# Reshaping a minibinder for a TerB family protein

The target is a TerB family tellurite resistance protein from Flavobacteriaceae, or possibly one domain of it. Its site is mostly helical, with nonpolar side chains such as Phe30, Leu73 and Leu124 set among polar and charged ones.

Target sequence: MSTEEKLSALSQLIAFAKTGKAIKSVEYDFLLLIANQIGVSKNEFDELLNNPVPHINLQTESERIVQFHRLLLLMNVDKEIESSELERIHQLGLKMGLNIQAIDKTLEIMHQFKNNNIPPEVLLNIFKTYYN

Our first baseline is an 88-residue minibinder that docks mainly through its fourth helix: MEEEEREEEFERDLEYLLRIARNDRAFARELERLRRMDPEDRKERMRFIQEIMRELEGRDDERSFEILQLLYRFLYGLARWAAEEEEQ

Modelled complex:
């Protein structure tokens, strides 16, 4: 990911966490761990909290699926899932250009796994099934 | 020589992580082990996890994808669990 793509991806996660509520402590900590992992400093991350950047779609489908997985984990980090969060994550998946049937299948079956935490192999196989 | 040993150790680590990525019970067991670790040992384990994630970033093969996603699940679990401990 380019610097611009990293900031855009992180800004998307922040916006998702902020919708209708202040960011919870556990969400902030998880987002900061992601920021550090992709090479965004704490100062840059704190700047993004108040100054979001425009959406830039990631270049590869693999990068987009990883970003979708980050959104799924973020949604589940506080153990409360609202119906509005499910709708928003669906819209974000579509905006990223992910296959609608793969998104639907992911959201349908994640409840079969502890804490709605889909194993990576399952997620990969869903997207491979609908790639064609 | 040291490079070769480090590469072999890294490959063994990746094979181990891949088995965990493909077995949800193994993942749950490893997360519970992290929960029981002394706080300093957990910090060291987290640094190790982030180093592996940096090595895997940008690779496009299925093994790297699965392991990277598993490691994000570990980061999630650690963040969630730290928040639970603060409330107790």
């Amino acid at each position: 990911m380019s610097t611009e793509e990293k900031l855009s991806a992180l800004s998307q996660l922040i916006a998702f966490a902020k919708t209708g509520k202040a960011i919870k402590s556990v969400e902030y900590d998880f987002l900061l761990l992601i920021a550090n992992q992709i090479g965004v400093s704490k100062n840059e991350f704190d700047e993004l909290l108040n100054n979001p950047v425009p959406h830039i779609n990631l270049q590869t489908e693999s990068e987009r699926i990883v970003q979708f997985h980050r959104l799924l984990l973020l949604m589940n980090v506080d153990k409360e899932i609202e119906s509005s969060e499910l709708e928003r994550i669906h819209q974000l998946g579509l905006k990223m250009g992910l296959n609608i049937q793969a998104i639907d299948k992911t959201l349908e079956i994640m409840h079969q796994f502890k804490n709605n935490n889909i194993p990576p192999e399952v997620l990969l196989n869903i997207f491979k099934t609908y790639y064609n | 020589m040291e490079e070769e040993e480090r590469e072999e150790e890294f490959e063994r680590d990746l094979e181990y992580l891949l088995r965990i990525a493909r077995n949800d019970r193994a993942f749950a067991r490893e997360l519970e082990r992290l929960r029981r670790m002394d706080p300093e040992d957990r910090k060291e384990r987290m640094r190790f996890i982030q180093e592996i994630m940096r090595e895997l970033e940008g690779r496009d093969d299925e093994r790297s994808f699965e392991i990277l996603q598993l490691l994000y699940r570990f980061l999630y679990g650690l963040a969630r669990w730290a928040a639970e401990e603060e409330e107790q």

All structures and outcomes here are computed, not measured. Each variant is built on the baseline, the best design so far, and swaps always name binder residues.

## 1. Met53Val + Ala79Val

Predicted binding under Met53Val + Ala79Val is impaired. In the baseline, Met53 on helix 3 rests against target Gln37, and Ala79 on helix 4 against target Phe30. Valine shortens one and thickens the other, but the variant cannot be placed reliably, so neither can be singled out.

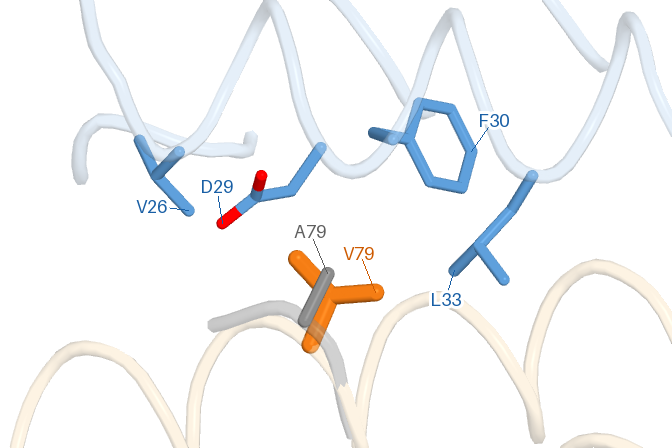
Ala79Val near target Asp29, Phe30 and Leu33, with the old side chain gray, the new one orange and the target's residues blue. Each close-up shows one of several predicted models, with close polar atoms joined by dashes; some don't hold up in repeat predictions, and the text doesn't count them.

## 2. Arg73Ile + Ala83Tyr

What Arg73Ile + Ala83Tyr does is reduce predicted binding. Arg73 lies against the target's His69 and Pro120 and hydrogen-bonds to its Asn117, which isoleucine's side chain cannot do. Tyrosine may also be too bulky where Ala83 meets target Val26, though no dependable pose emerges to check.

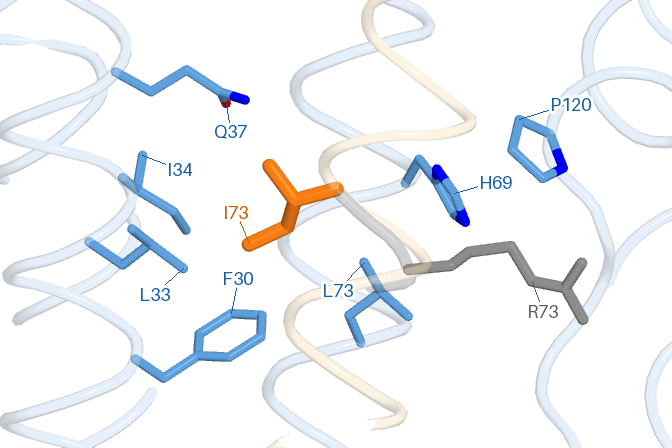
Arg73Ile with target His69, Leu73 and Pro120.

## 3. Asp24Phe + Glu57Ala + Tyr76Phe

Introduce Asp24Phe + Glu57Ala + Tyr76Phe and predicted binding declines, with the docking left uncertain. The binder's loop residues Asp24 and Glu57 only graze the target. Tyr76 sits against the target's Phe30, Leu73 and Val77 and hydrogen-bonds to its Asn76 backbone, so losing that hydroxyl is a plausible cost.

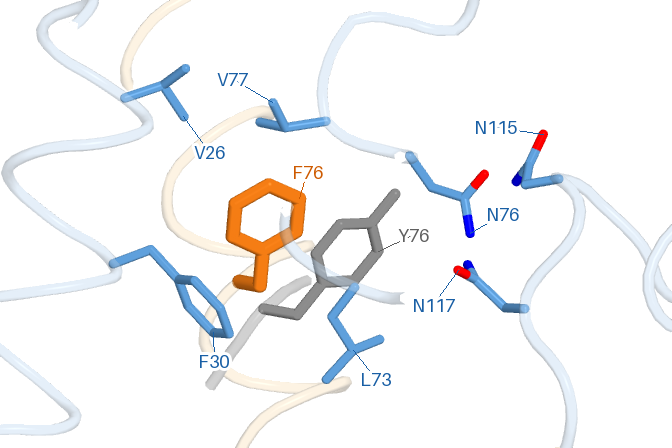
Tyr76Phe with target Phe30, Leu73, Asn76 and Val77.

## 4. Arg73Asn + Leu75Gly + Arg80Tyr

Modelled binding under Arg73Asn + Leu75Gly + Arg80Tyr is impaired, and no clear pose forms. The variant replaces both the arginine that bonds to target Asn117 and the one that bonds to the target's Val77 backbone. Leu75 hardly reaches the target, but glycine there could loosen helix 4.

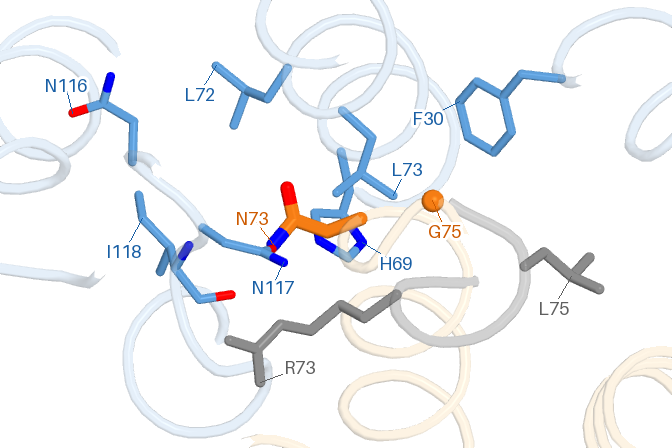
Arg73Asn and Leu75Gly, overlaid on the baseline pose, near target Phe30, His69 and Asn117.

## 5. Phe27Tyr + Arg54Glu

Phe27Tyr + Arg54Glu sharply reduces predicted binding and leaves no trustworthy pose. Phe27, on helix 2, has no lasting target contact, and Arg54, on helix 3, only brushes the target's Asn36 and Gln37. These contacts don't explain so large a loss.

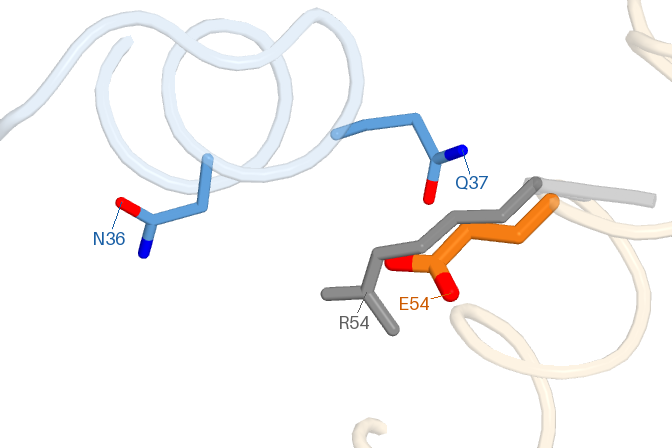
Arg54Glu, overlaid on the baseline pose, beside target Asn36 and Gln37.

## 6. Arg54Leu + Phe65Asp

Introduce Arg54Leu + Phe65Asp and you get a steep decline in predicted binding, without a settled pose. Phe65 covers the target's Ile65, Val66 and Leu124, and a carboxylate is a poor match for that greasy patch. It is the natural suspect, although peripheral Arg54 was also replaced in the previous large loss.

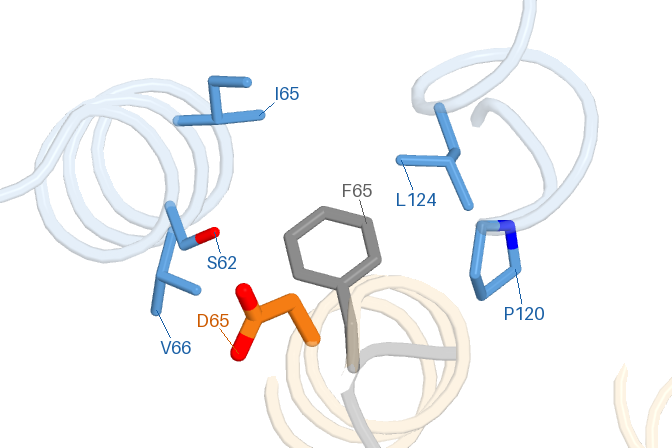
Phe65Asp, overlaid on the baseline pose, facing target Ile65, Val66 and Leu124.

## 7. Arg73Gln + Glu84Gln

Binding under Arg73Gln + Glu84Gln is predicted to be impaired. Glutamine is shorter than the Arg73 that reaches target Asn117, and neutralizing Glu84 rules out its salt bridge to target Lys79. Either could matter, and the complex is too uncertain to say which.

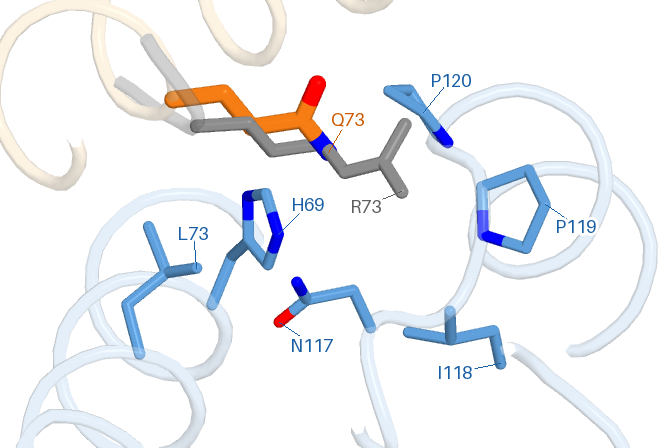
Arg73Gln with target His69, Asn117 and Pro120.

## 8. Gln50Ala + Tyr72Arg + Tyr76Phe

What Gln50Ala + Tyr72Arg + Tyr76Phe does is reduce modelled binding, again without a reliable pose. Gln50 is marginal here, but Tyr72 lies against the target's Gln37, Val66 and Arg70, hydrogen-bonding to the last. An arginine would face a like charge there, while Phe76 once more lacks the hydroxyl.

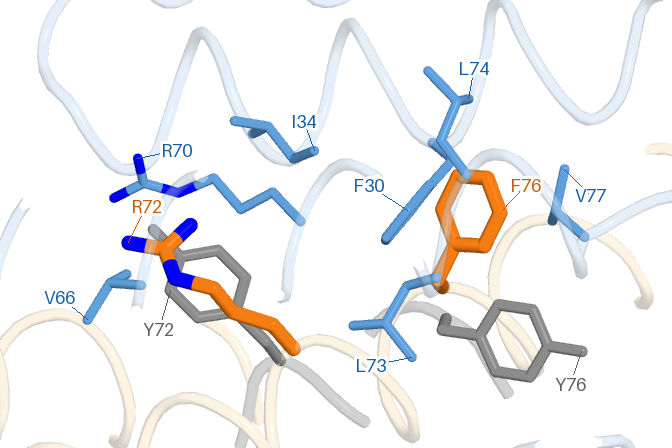
Tyr76Phe and Tyr72Arg, overlaid on the baseline pose, near target Phe30, Val66, Arg70 and Leu73.

## 9. Glu66Leu + Gln69Leu + Tyr76Lys

Introduce Glu66Leu + Gln69Leu + Tyr76Lys and predicted binding improves. Leu66 keeps the packing on the target's Pro120 and Glu121 while removing an acid from beside that glutamate. Leu69 offers a nonpolar surface to the target's Val66, His69 and Pro120.

Lys76 lays its hydrocarbon stem along the target's Phe30, Leu73 and Val77 and hydrogen-bonds to target Asn117, a bond the binder's Arg73 now gives up. Less repulsion and better nonpolar matching could explain the gain, though no swap is isolated. All three enter the baseline.

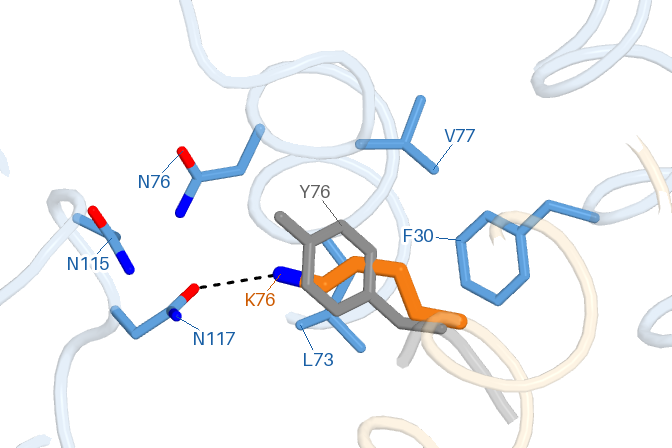
Tyr76Lys with target Phe30, Leu73, Val77 and Asn117.

## 10. Leu70Ala + Ala79Val

Predicted binding under Leu70Ala + Ala79Val is improved. On helix 4, Ala70 largely gives up leucine's contact with target Pro120, while Val79 adds target Leu33 to alanine's contacts with target Asp29 and Phe30. Fuller packing may help, but the same valine was in variant 1, so its partner swap or background probably matters. Both are carried forward.

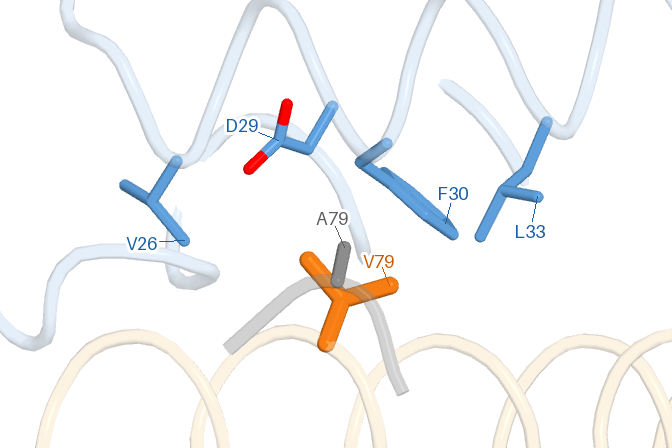
Ala79Val with target Asp29, Phe30 and Leu33.

## 11. Glu2Thr + Glu84Asp

What Glu2Thr + Glu84Asp does is boost predicted binding. Binder position 2, in a loop, has no steady contact either way, and the shorter Asp84 keeps the salt bridge to target Lys79. The binder's Tyr72 regains packing on target Val66, lost in the previous step, but the contacts offer little else as explanation. Both swaps join the baseline.

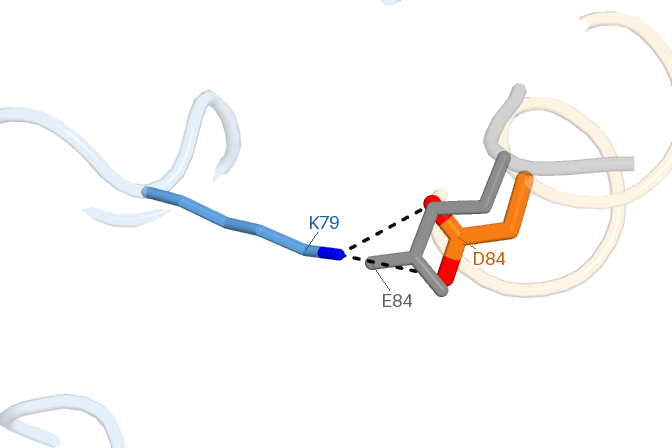
Glu84Asp beside target Lys79.

## 12. Met53Val + Arg80Val

Introduce Met53Val + Arg80Val and modelled binding declines. Val53 still meets target Gln37, and Val80 packs on target Val77, removing arginine's positive charge from beside target Lys79. That looks attractive locally, but the binder's Tyr72 loses target Val66 and its Val79 loses target Leu33, which may outweigh it. The baseline stands.

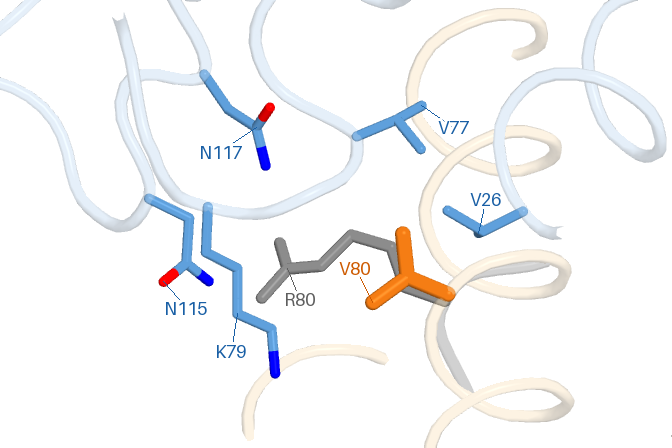
Arg80Val with target Val77 and Lys79.

## 13. Glu57Ala + Lys76Ile + Val79Thr

Predicted binding under Glu57Ala + Lys76Ile + Val79Thr is severely impaired. Position 57 stays peripheral. Ile76 keeps the target's Phe30 and Val77 but loses its Leu73 and the bond to its Asn117. The more polar Thr79 trades target Leu33 for target Val26, and the binder's Asp84 salt bridge disappears. As with phenylalanine earlier, a purely nonpolar residue 76 seems insufficient.

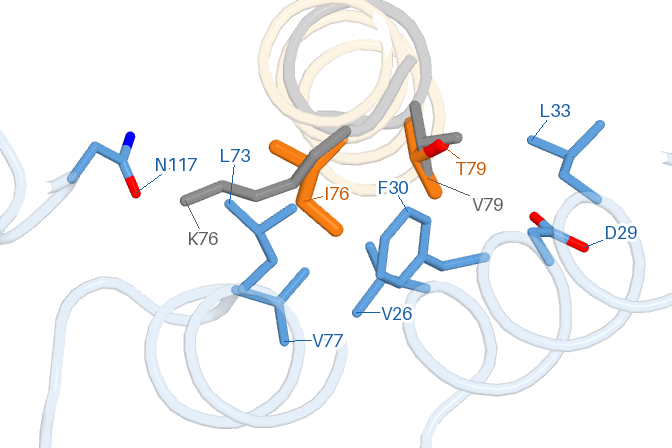
Lys76Ile and Val79Thr with target Phe30, Leu33, Leu73 and Asn117.

## 14. Tyr72Asn + Arg73Ser

Tyr72Asn + Arg73Ser reduces predicted binding. Tyr72 hydrogen-bonds to the target's Gln37 and Arg70 and packs on its Val66, whereas Asn72 only skims the surface. Ser73 likewise gives up most of arginine's contact with target Leu73. Both replacements appear too short.

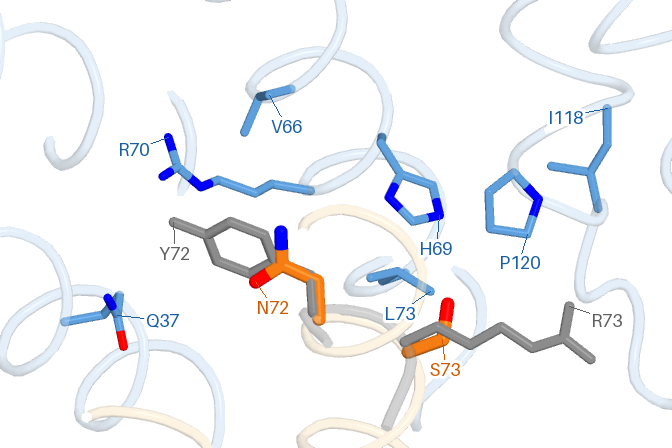
Tyr72Asn and Arg73Ser with target Gln37, Val66, Arg70 and Leu73.

## 15. Glu57Ala + Tyr72Asn + Arg80Val

Introduce Glu57Ala + Tyr72Asn + Arg80Val and you get a decline in predicted binding. Asn72 does bond to target Gln37 here, but misses the target's Val66 and Arg70, suggesting that one hydrogen bond cannot replace the ring. Ala57 drifts out of contact, Val80 again meets target Val77, and the binder's Val79 again loses target Leu33.

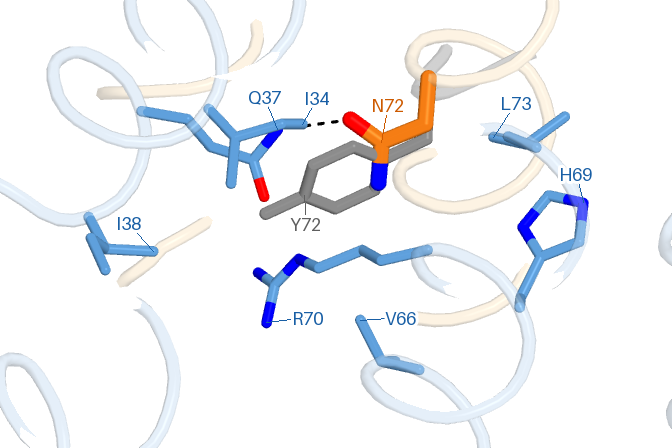
Tyr72Asn with target Gln37, Val66 and Arg70.

## 16. Gln50Asp + Arg73His

Modelled binding under Gln50Asp + Arg73His is greatly impaired, with no credible pose. In this baseline, Gln50 hydrogen-bonds to the target's Leu33 backbone, probably as a donor, which aspartate's side chain cannot readily be. Histidine also lacks the flexible reach of Arg73, which rests on target Leu73.

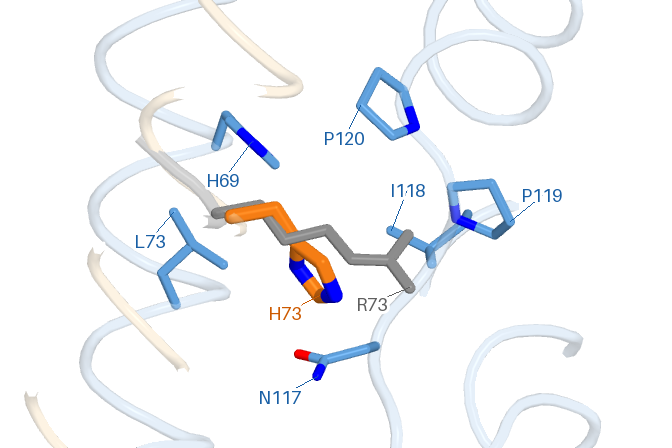
Arg73His, overlaid on the baseline pose, near target His69, Leu73 and Asn117.

## 17. Glu62Thr + Arg80Asp

What Glu62Thr + Arg80Asp does is cut predicted binding sharply. Glu62, on helix 4, packs on target Leu124 and forms a salt bridge with target Lys128, which threonine cannot reproduce. Asp80 might in principle suit target Lys79, but no firm pose emerges to show it.

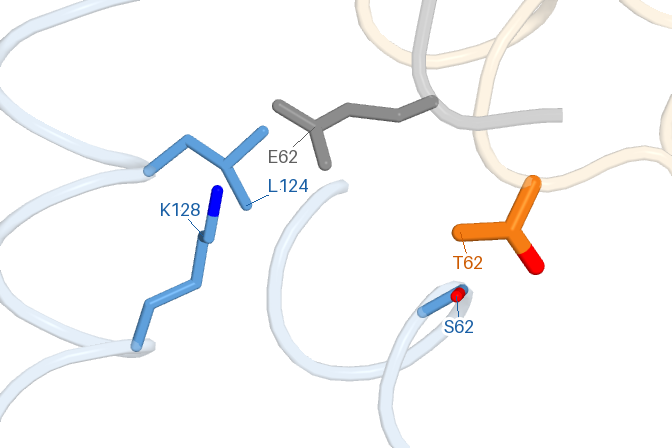
Glu62Thr, overlaid on the baseline pose, with target Leu124 and Lys128.

## What this target wants

The best design is variant 11, with a confidently modelled interface and much better predicted binding than the start. It carries Glu2Thr + Glu66Leu + Gln69Leu + Leu70Ala + Tyr76Lys + Ala79Val + Glu84Asp.

Final sequence: MTEEEREEEFERDLEYLLRIARNDRAFARELERLRRMDPEDRKERMRFIQEIMRELEGRDDERSFLILLALYRFLKGLVRWAADEEEQ

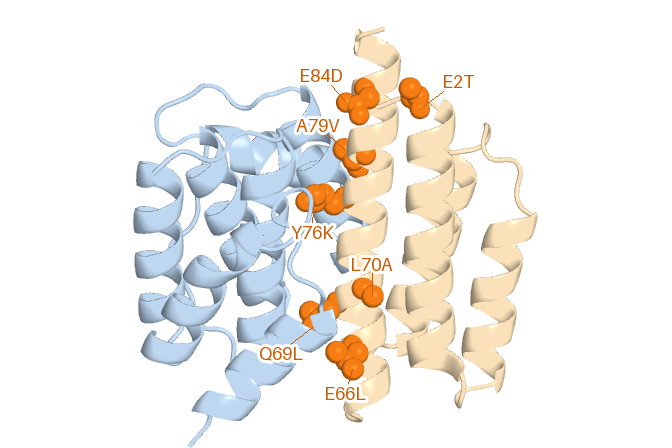
The final complex, with the target pale blue, the binder pale orange and the changed side chains as orange spheres.

Since every variant combines swaps, preferences at single positions are inferences. The predictions favor a nonpolar stripe along binder helix 4: Phe65, Leu66 and Leu69 over the target's Val66, Pro120 and Leu124, then Val79 against its Phe30 and Leu33. Between them, binder positions 72 and 76 favor long side chains that both pack and hydrogen-bond, with tyrosine reaching target Gln37 and Arg70, and lysine reaching target Asn117. Acids at binder positions 62 and 84 pair with target Lys128 and Lys79, while Gln50 and Met53 add support from helix 3.

The predictions disfavor acids at binder positions 65 and 66, a short or positive residue at 72, and a purely nonpolar one at 76. Every variant replacing the binder's Arg54, Arg73 or Arg80 also fares worse, so those arginines are best kept, even though Arg80 sits near a like charge.